The target is DNA polymerase beta subunit from Ferroplasma.

Target sequence: MQKKYSNSVPKIYKLDYKLIMDKLKEYANRCEAKGSVLTILIGSLAKKDYSPFSDADIVIINKTQKNIIDFLAPDMPIDIEPRLYTINEIYNMSKEKKRIVYEMVKNGIVLSGDKDLLDKIRELYYR

Starting antibody Fv (VH and VL, each numbered sequentially): VH: QVQLVQSGAEVKKPGASVKVSCKASGYTFTSYDIHWVRQAPGQGLEWMGYIRILTGRAKYNEKFKGKATMTSDTSASTAYMELSSLRSDDTAVYYCARGEPQDYALDYWGQGTTVTVSS VL: DIVMTQSPSTLSASVGDRVTITCKASQSIYIGLAWYQQKPGKAPKLLISDASKLQSGVPSRFSGSGSGTEFTLTISSLQPDDFATYFCQQDYSKPYTFGQGTKLEIK

A model of the two together, with the target as the first chain:
């Protein structure tokens, strides 16, 4: 009788958090080169409750609307889940106390960009 | 005005496949995720995964990897979930539900699709 | 997986009663908790997100509180429309698990 299980086996013993973080900073440098003003890691990797199947949820803030295709990174050792917002969009989401903003301000790890912008986002969220 | 309308009930034999549809209206389809939740007879709710419509990428509860395949057709404002290699314990009501990528809670639900797997 | 445990499993109450349903997480989920109402043969309906944020169109007699591992849903004065099954769900960490449900019955 075959066991009922998924088609994949977790690779938790092979996940190198330091290597992954270094690669994510390289990705963030590519975002900054495309004009992004703030790039923040959120989700399980930022909270350090990740598994081998975790993706990297990355909030990417630009001055203007950008095409999501330009921020996909199939070459990365971990799946990138980009979340693109303009500065105005993130300000409105902060005033509305959206959960993704809570993740940014509470547990977020800045990969690149303007930390003063993050301070403004935090101020709007807690106001 | 927000509405999710699912395809009708299905009766299947073990080993078959089923594809459930979830047609969205009243909002910008690509701005939201579509989640799938099942409810077996007399049991609670079980989260199966979601598809991010903007990117077409799905994330699965590990329990349903290899069983469920979530897809979408943005031109038809419709999400799909296909269940393969059906077994009798796949008998359940399957719901689609909308979630904001920014807030995660499931604010609007489809009416549910009953899938019955019997020999 | 984060286990969500609701109590009680069944609650009998009368119109006008104040009731409290609890939901306990097996580890901290901060405020990542939603409450749903489900009537027989119908889809769940979102009542509360982020532990305490009341959804638009939901009566103010519903309230939620808590953070971390313990959460409560309170109905301040039961109405006939409130007899249903209630589920909590954590949406902090995948997979987004539900509690087993609390059936609220008329006494």
């Amino acid at each position: 009788m075959q066991k009922k299980y998924s088609n994949s086996v977790p690779k938790i013993y092979k996940l190198d958090y330091k290597l992954i973080m270094d690669k994510l900073k390289e990705y963030a440098n590519r975002c900054e080169a495309k004009g992004s003003v703030l790039t923040i890691l959120i989700g399980s990797l930022a909270k350090k409750d990740y598994s081998p199947f975790s993706d990297a949820d990355i909030v990417i803030i630009n001055k203007t609307q950008k095409n999501i295709i330009d921020f996909l990174a199939p070459d990365m050792p971990i799946d990138i889940e980009p979340r693109l917002y303009t500065i105005n969009e993130i300000y409105n989401m902060s005033k509305e106390k959206k959960r993704i903003v809570y993740e940014m301000v509470k547990n977020g790890i800045v990969l690149s960009g303007d930390k003063d912008l993050l301070d403004k986002i935090r101020e709007l969220y807690y106001r | 005005q927000v509405q999710l309308v699912q395809s009708g009930a299905e009766v299947k034999k073990p080993g078959a496949s089923v594809k459930v549809s979830c047609k969205a209206s009243g909002y910008t389809f690509t701005s939201y995720d579509i989640h799938w939740v099942r409810q077996a007879p007399g049991q609670g709710l079980e989260w199966m995964g979601y598809i991010r419509i903007l990117t077409g990428r799905a994330k699965y509860n590990e329990k349903f990897k290899g069983k469920a395949t979530m897809t979408s057709d943005t031109s038809a404002s419709t999400a799909y979930m296909e269940l393969s290699s059906l077994r009798s314990d796949d008998t359940a009501v399957y719901y689609c539900a909308r979630g904001e990528p920014q807030d995660y809670a499931l604010d609007y639900w489809g009416q549910g699709t009953t899938v019955t797997v019997s020999s | 997986d984060i286990v969500m445990t609701q109590s009680p499993s069944t609650l009998s109450a009368s119109v006008g009663d104040r009731v409290t349903i609890t939901c306990k997480a097996s580890q901290s989920i901060y405020i990542g908790l939603a409450w749903y109402q489900q009537k027989p043969g119908k889809a769940p309906k979102l009542l509360i997100s982020d532990a305490s944020k009341l959804q638009s169109g939901v009566p103010s007699r519903f309230s939620g509180s808590g953070s971390g591992t313990e959460f409560t849903l309170t109905i301040s004065s039961l109405q006939p429309d409130d007899f249903a099954t209630y589920f909590c769900q954590q949406d902090y960490s995948k997979p987004y698990t539900f509690g087993q449900g609390t059936k609220l019955e008329i006494k």

All structures and effects on binding described here come from computational prediction, not laboratory measurement.

## Mutant 1: VH Asp103 and VL Leu33

VH p.Asp103Tyr is paired with VL p.Leu33Thr. The aspartate forms a salt bridge with target Lys98 and a hydrogen bond to the backbone of target Arg99, a residue the leucine only grazes. It would seem that the pair leaves predicted affinity far lower. No reliable binding pose emerges, so the effects of the swaps cannot be separated. The starting design remains the parent.

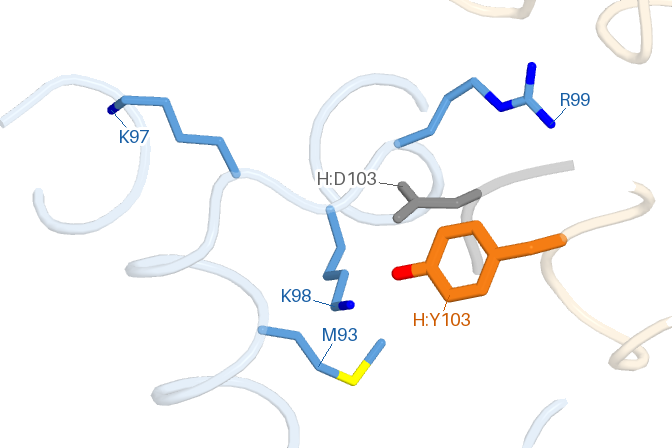
VH p.Asp103Tyr, with the old side chain in gray, the new one in orange, and target Met93, Lys97, Lys98 and Arg99 in blue. These views use one predicted model apiece and draw its polar contacts as dashes; the discussion ignores those that don't recur across predictions.

## Mutant 2: VH Asp103

The binder is altered by VH p.Asp103Gly, which removes the side chain engaging target Lys98 and Arg99. Its predicted grip is thereby greatly loosened. The mutant cannot be placed with confidence. Loss of the carboxylate is a likely cause, and glycine may also make CDR-H3 too flexible.

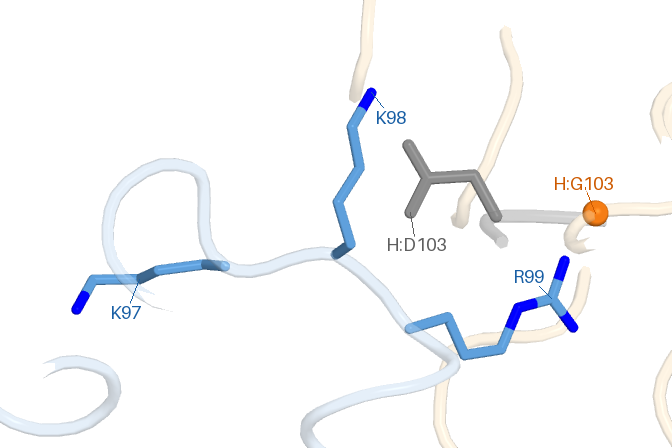
VH p.Asp103Gly beside target Lys97, Lys98 and Arg99.

## Mutant 3: VH Arg57 and VL Tyr30

VH p.Arg57Leu replaces an arginine hydrogen-bonded to the backbone of target Ile80, and VL p.Tyr30Val replaces a ring resting on target Tyr102. The short version for this pair: likely much worse binding. The pose is uncertain. Either the lost hydrogen-bond donor or the smaller packing surface could be responsible.

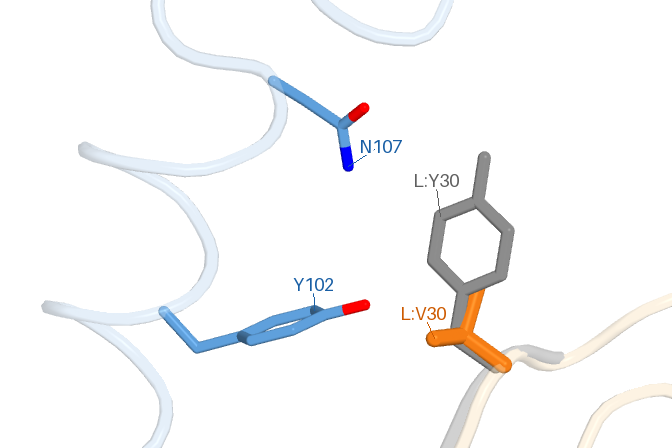
VL p.Tyr30Val, overlaid on the parent's pose, near target Tyr102 and Asn107.

## Mutant 4: VH Asp103

VH p.Asp103Tyr now appears alone, replacing the partner of target Lys98 and Arg99. It would seem that this swap leaves modelled affinity far lower. Again no dependable pose results, so the VL swap of mutant 1 is not needed for the loss. A neutral ring presumably cannot stand in for a compact, charged group.

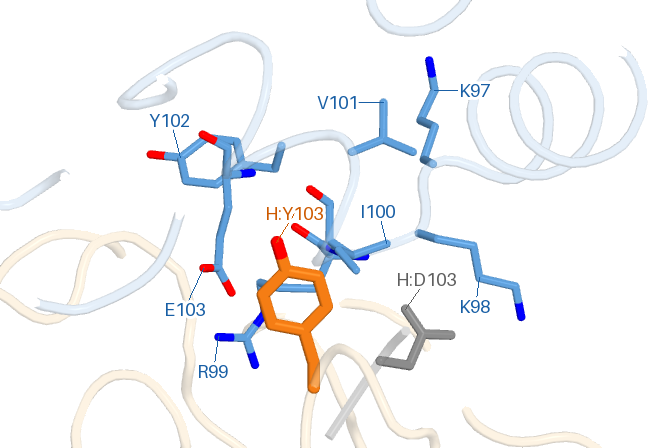
VH p.Asp103Tyr, overlaid on the parent's pose, with target residues Lys97 through Glu103.

## Mutant 5: VH Pro101

The binder is altered by VH p.Pro101Glu, at a CDR-H3 proline whose backbone hydrogen-bonds to target Arg83. Its predicted grip is thereby tightened, and this mutant becomes the parent.

Glutamate keeps the backbone bond and also lies against target Arg83, where an acidic neighbour is plausibly welcome. The gain comes despite lost polar links from VH Lys59, Gln102 and Tyr104 to target Glu81, Tyr85 and Glu103, respectively.

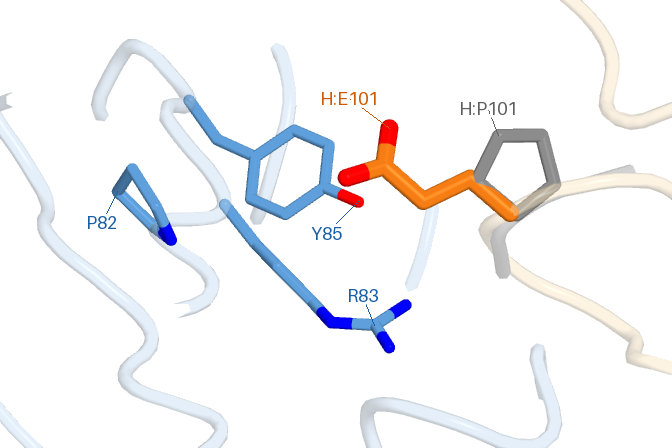
VH p.Pro101Glu with target Pro82, Arg83 and Tyr85.

## Mutant 6: VH Arg52

VH p.Arg52Glu reverses a charge in CDR-H2. The arginine forms a salt bridge with target Glu81 and bonds to the backbone of target Pro82, although it lies near the positive target Arg83. The short version for this reversal: likely much worse binding. No trustworthy pose is obtained. Repulsion from target Glu81 probably outweighs any attraction to target Arg83.

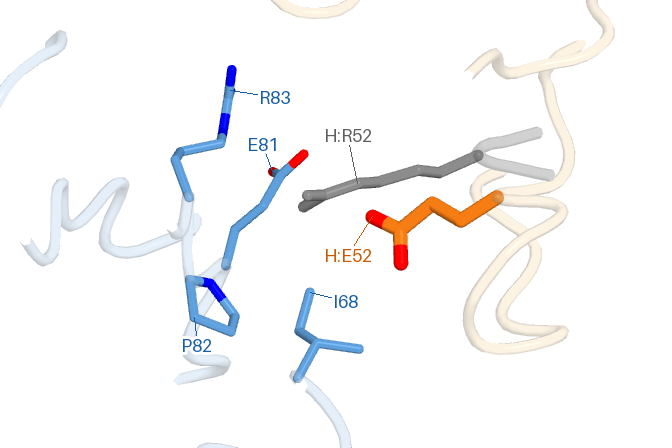
VH p.Arg52Glu with target Ile68, Glu81, Pro82 and Arg83.

## Mutant 7: VH Asp103

VH p.Asp103Tyr recurs in the parent carrying VH Glu101, where the aspartate still holds target Lys98 and the backbone of target Arg99. It would seem that the swap leaves computed affinity far lower here too.

The binder shifts, and the tyrosine merely brushes target Arg99. VH Glu101 and Gln102 lose packing, which a new bond from VL Tyr92 to target Lys47 apparently cannot offset. The aspartate may therefore help position its neighbours.

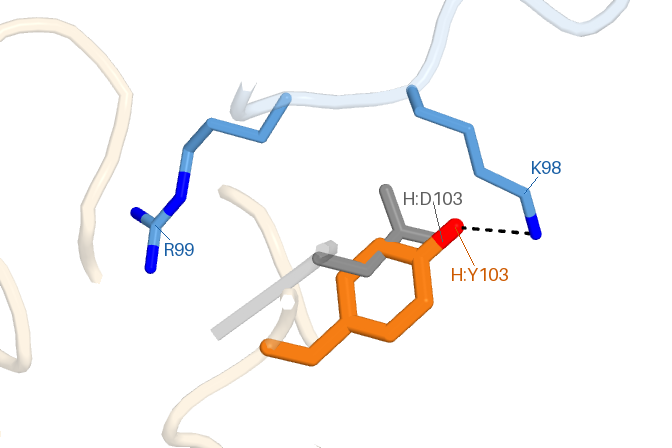
VH p.Asp103Tyr next to target Lys98 and Arg99.

## Mutant 8: VH Gln102

The binder is altered by VH p.Gln102Asp. The glutamine nestles among target Tyr85, Met93, Lys98 and Ile100, and its backbone bonds to those of target Arg99 and Ile100. The modelled grip is greatly loosened by the swap.

Aspartate loses the contacts with target Tyr85 and Arg99, while neighbouring VH Asp103 loses its salt bridge and hydrogen bond. New polar contacts elsewhere do not compensate. A shorter, charged side chain seems ill suited to this partly hydrophobic site.

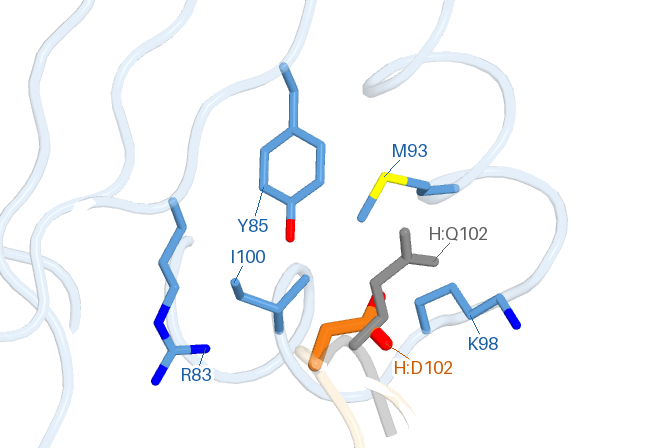
VH p.Gln102Asp among target Arg83, Tyr85, Met93, Lys98 and Ile100.

## Mutant 9: VH Arg57 and Glu100

VH p.Arg57His accompanies VH p.Glu100Gln. The arginine bonds to the backbone of target Ile80, and the glutamate forms a salt bridge with target Lys98. The short version for the pair: likely better binding. Both swaps pass into the new parent.

Histidine rests against target Glu81 and hydrogen-bonds to it. Glutamine scarcely reaches target Lys98, and VH Glu101 loses its bond and packing with target Arg83. The histidine contacts offer a possible explanation, but neither swap is tested alone.

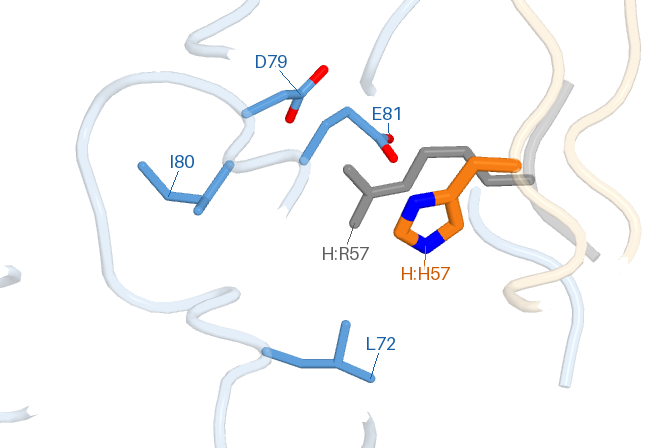
VH p.Arg57His with target Leu72, Asp79, Ile80 and Glu81.

## Mutant 10: VH Gln102 and Asp103

VH p.Gln102Asp and VH p.Asp103Ser change adjacent residues that together engage target Tyr85, Met93 and the stretch from Lys98 to Ile100. It would seem that these swaps leave predicted affinity far lower.

In a shifted pose, the new aspartate packs only against target Lys98, and serine hardly meets target Arg99. VL Lys94 replaces VH Lys59 as the salt-bridge partner of target Asp55. CDR-H3 has probably lost its anchorage on the target backbone.

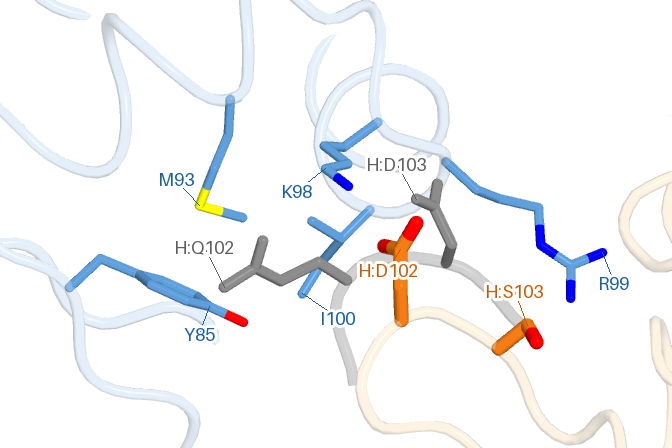
VH p.Gln102Asp and p.Asp103Ser with target Tyr85, Met93, Lys98, Arg99 and Ile100.

## Mutant 11: VH Glu101 and Gln102

The binder is altered by VH p.Glu101Pro and VH p.Gln102Asp. In this parent the glutamate only skims target Arg83, Tyr85 and Ile100, while the glutamine packs against target Tyr85, Met93 and Lys98 and makes its backbone bonds. The expected grip is greatly loosened.

Proline restores the backbone bond to target Arg83, and aspartate bonds to target Tyr85. However, the pose moves, and VH positions 102 and 103 lose their bonds to the target backbone. This is consistent with the effect of p.Gln102Asp alone.

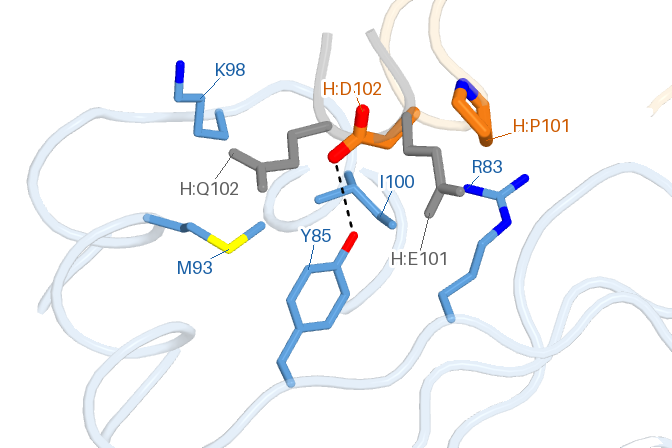
VH p.Glu101Pro and p.Gln102Asp with target Arg83, Tyr85, Met93, Lys98 and Ile100.

## Mutant 12: VL Tyr30

VL p.Tyr30Glu replaces the CDR-L1 ring that leans on target Tyr102. The short version for this swap: likely better binding. The mutant becomes the parent.

Glutamate preserves that packing, adds hydrogen bonds to target Tyr102 and Asn107, and lies against target Lys106. These polar neighbours appear to suit a carboxylate well enough to outweigh the nearby negative charge of target Glu103.

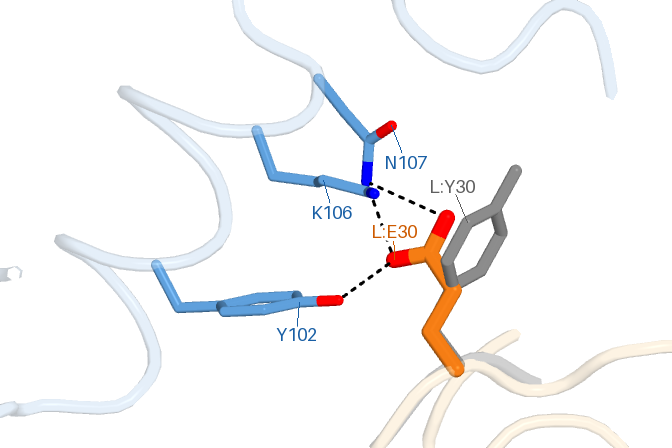
VL p.Tyr30Glu with target Tyr102, Lys106 and Asn107.

## Mutant 13: VL Lys53

VL p.Lys53Gln changes a CDR-L2 lysine that hydrogen-bonds to the backbone of target Lys97. It would seem that the swap leaves computed affinity lower. Glutamine makes only marginal contact there, and VL Glu30 no longer packs against target Lys106. Lysine's reach and charged tip probably suit the backbone carbonyl better.

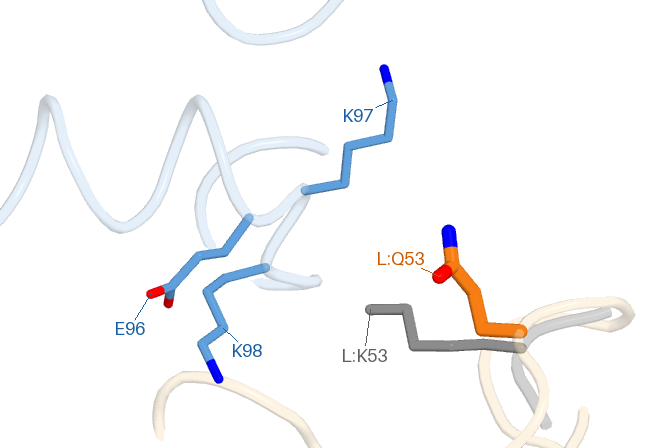
VL p.Lys53Gln beside target Glu96, Lys97 and Lys98.

## Mutant 14: VH Ile53 and Gln102

The binder is altered by VH p.Ile53Gln and VH p.Gln102Trp. The isoleucine has no consistent target contact, whereas the glutamine engages target Tyr85, Met93 and Lys98 through Ile100. The predicted grip is loosened.

VH Gln53 likewise finds no stable partner. The pose shifts, with tryptophan lying against target Ile42, Asp57, Arg83 and Ile100, and the bonds from VH positions 102 and 103 to the target backbone disappear. The bulky ring may displace the loop, although its effect is not isolated.

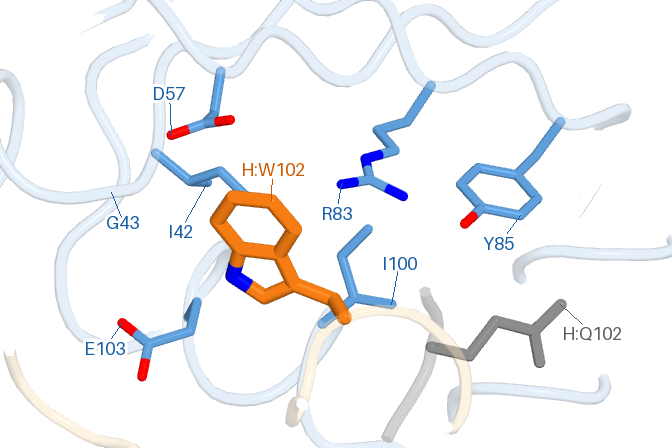
VH p.Gln102Trp with target Ile42, Asp57, Arg83, Tyr85 and Ile100.

## Mutant 15: VH Tyr104

VH p.Tyr104Trp enlarges a ring that rests on target Arg99 and Glu103. The short version for this swap: likely little or no change in binding. The parent is retained.

Tryptophan covers the same residues. CDR-H2 gains packing around target Asp79 and Glu81, while VL Asp91 loses its backbone bond to target Arg99. Either aromatic side chain seems adequate.

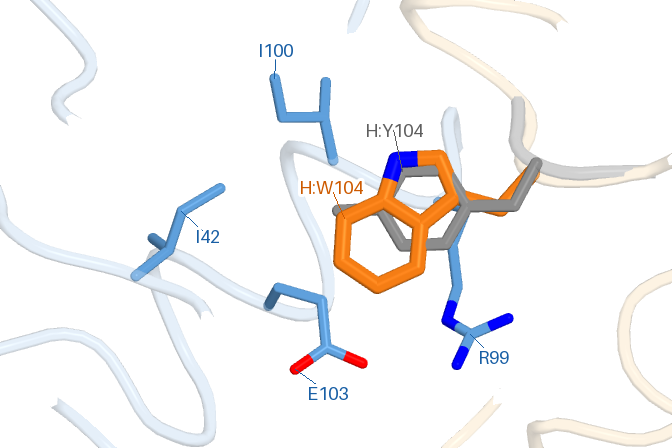
VH p.Tyr104Trp with target Ile42, Arg99, Ile100 and Glu103.

## Mutant 16: VH Glu101

VH p.Glu101Tyr replaces a glutamate that, in the current parent, forms a salt bridge with target Arg83. It would seem that the swap leaves predicted affinity far lower.

Tyrosine bonds to that arginine only through its backbone. VH Arg52 also loses its bond to target Pro82, and VH His57 its packing against target Glu81. As the comparison with proline suggests, negative charge probably helps here.

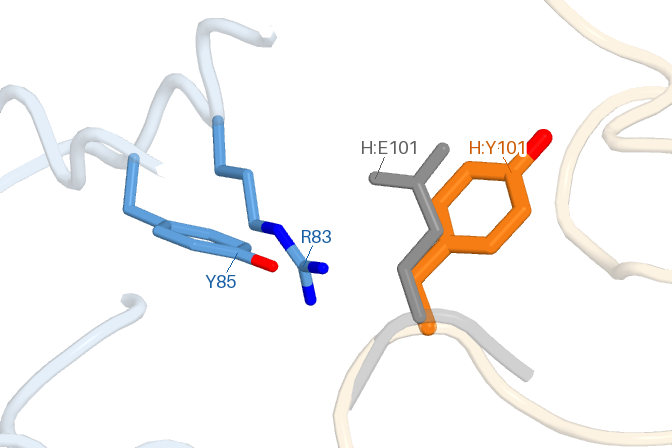
VH p.Glu101Tyr beside target Arg83 and Tyr85.

## The highest-ranked design

Mutant 12 ranks highest and is predicted to bind far better than the starting design, with a confidently modelled interface. It carries VH p.Arg57His, p.Glu100Gln and p.Pro101Glu, together with VL p.Tyr30Glu.

Final sequence: VH: QVQLVQSGAEVKKPGASVKVSCKASGYTFTSYDIHWVRQAPGQGLEWMGYIRILTGHAKYNEKFKGKATMTSDTSASTAYMELSSLRSDDTAVYYCARGQEQDYALDYWGQGTTVTVSS VL: DIVMTQSPSTLSASVGDRVTITCKASQSIEIGLAWYQQKPGKAPKLLISDASKLQSGVPSRFSGSGSGTEFTLTISSLQPDDFATYFCQQDYSKPYTFGQGTKLEIK

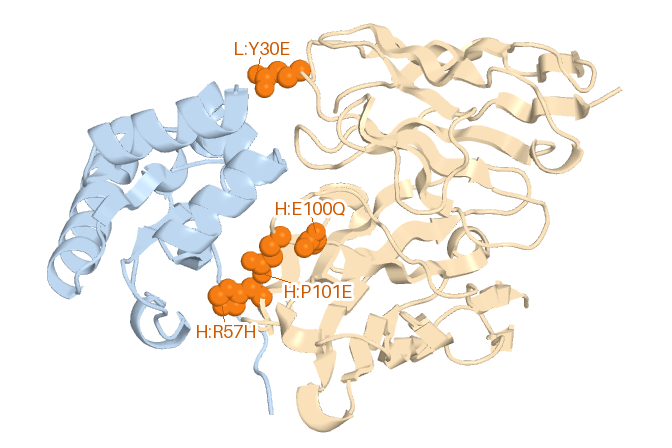
The whole final complex, with the target in pale blue, the binder in pale orange, and side chains that differ from the start as orange spheres.

## What the predictions favor

The predictions favor a CDR-H3 seated against target Lys98 to Ile100. That calls for a neutral glutamine at VH 102 and an aspartate at VH 103, flanked by a glutamate at VH 101 facing target Arg83 and either tyrosine or tryptophan at VH 104.

Around this core, they favor arginine at VH 52 for target Glu81, lysine at VL 53 for the backbone of target Lys97, and glutamate at VL 30 for target Tyr102, Lys106 and Asn107. VH His57 and Gln100 are supported only as a pair. Salt bridges from VL Asp50 and Asp91 to target Arg99, and from VH Lys59 to target Asp55 and Asp79, are present but untested by swaps.

The predictions weigh against glycine or tyrosine at VH 103, aspartate and probably tryptophan at VH 102, tyrosine at VH 101, charge reversal at VH 52, glutamine at VL 53, and leucine at VH 57 combined with valine at VL 30. Wherever CDR-H3 loses hydrogen bonds to the target backbone, contacts gained elsewhere fail to restore predicted binding.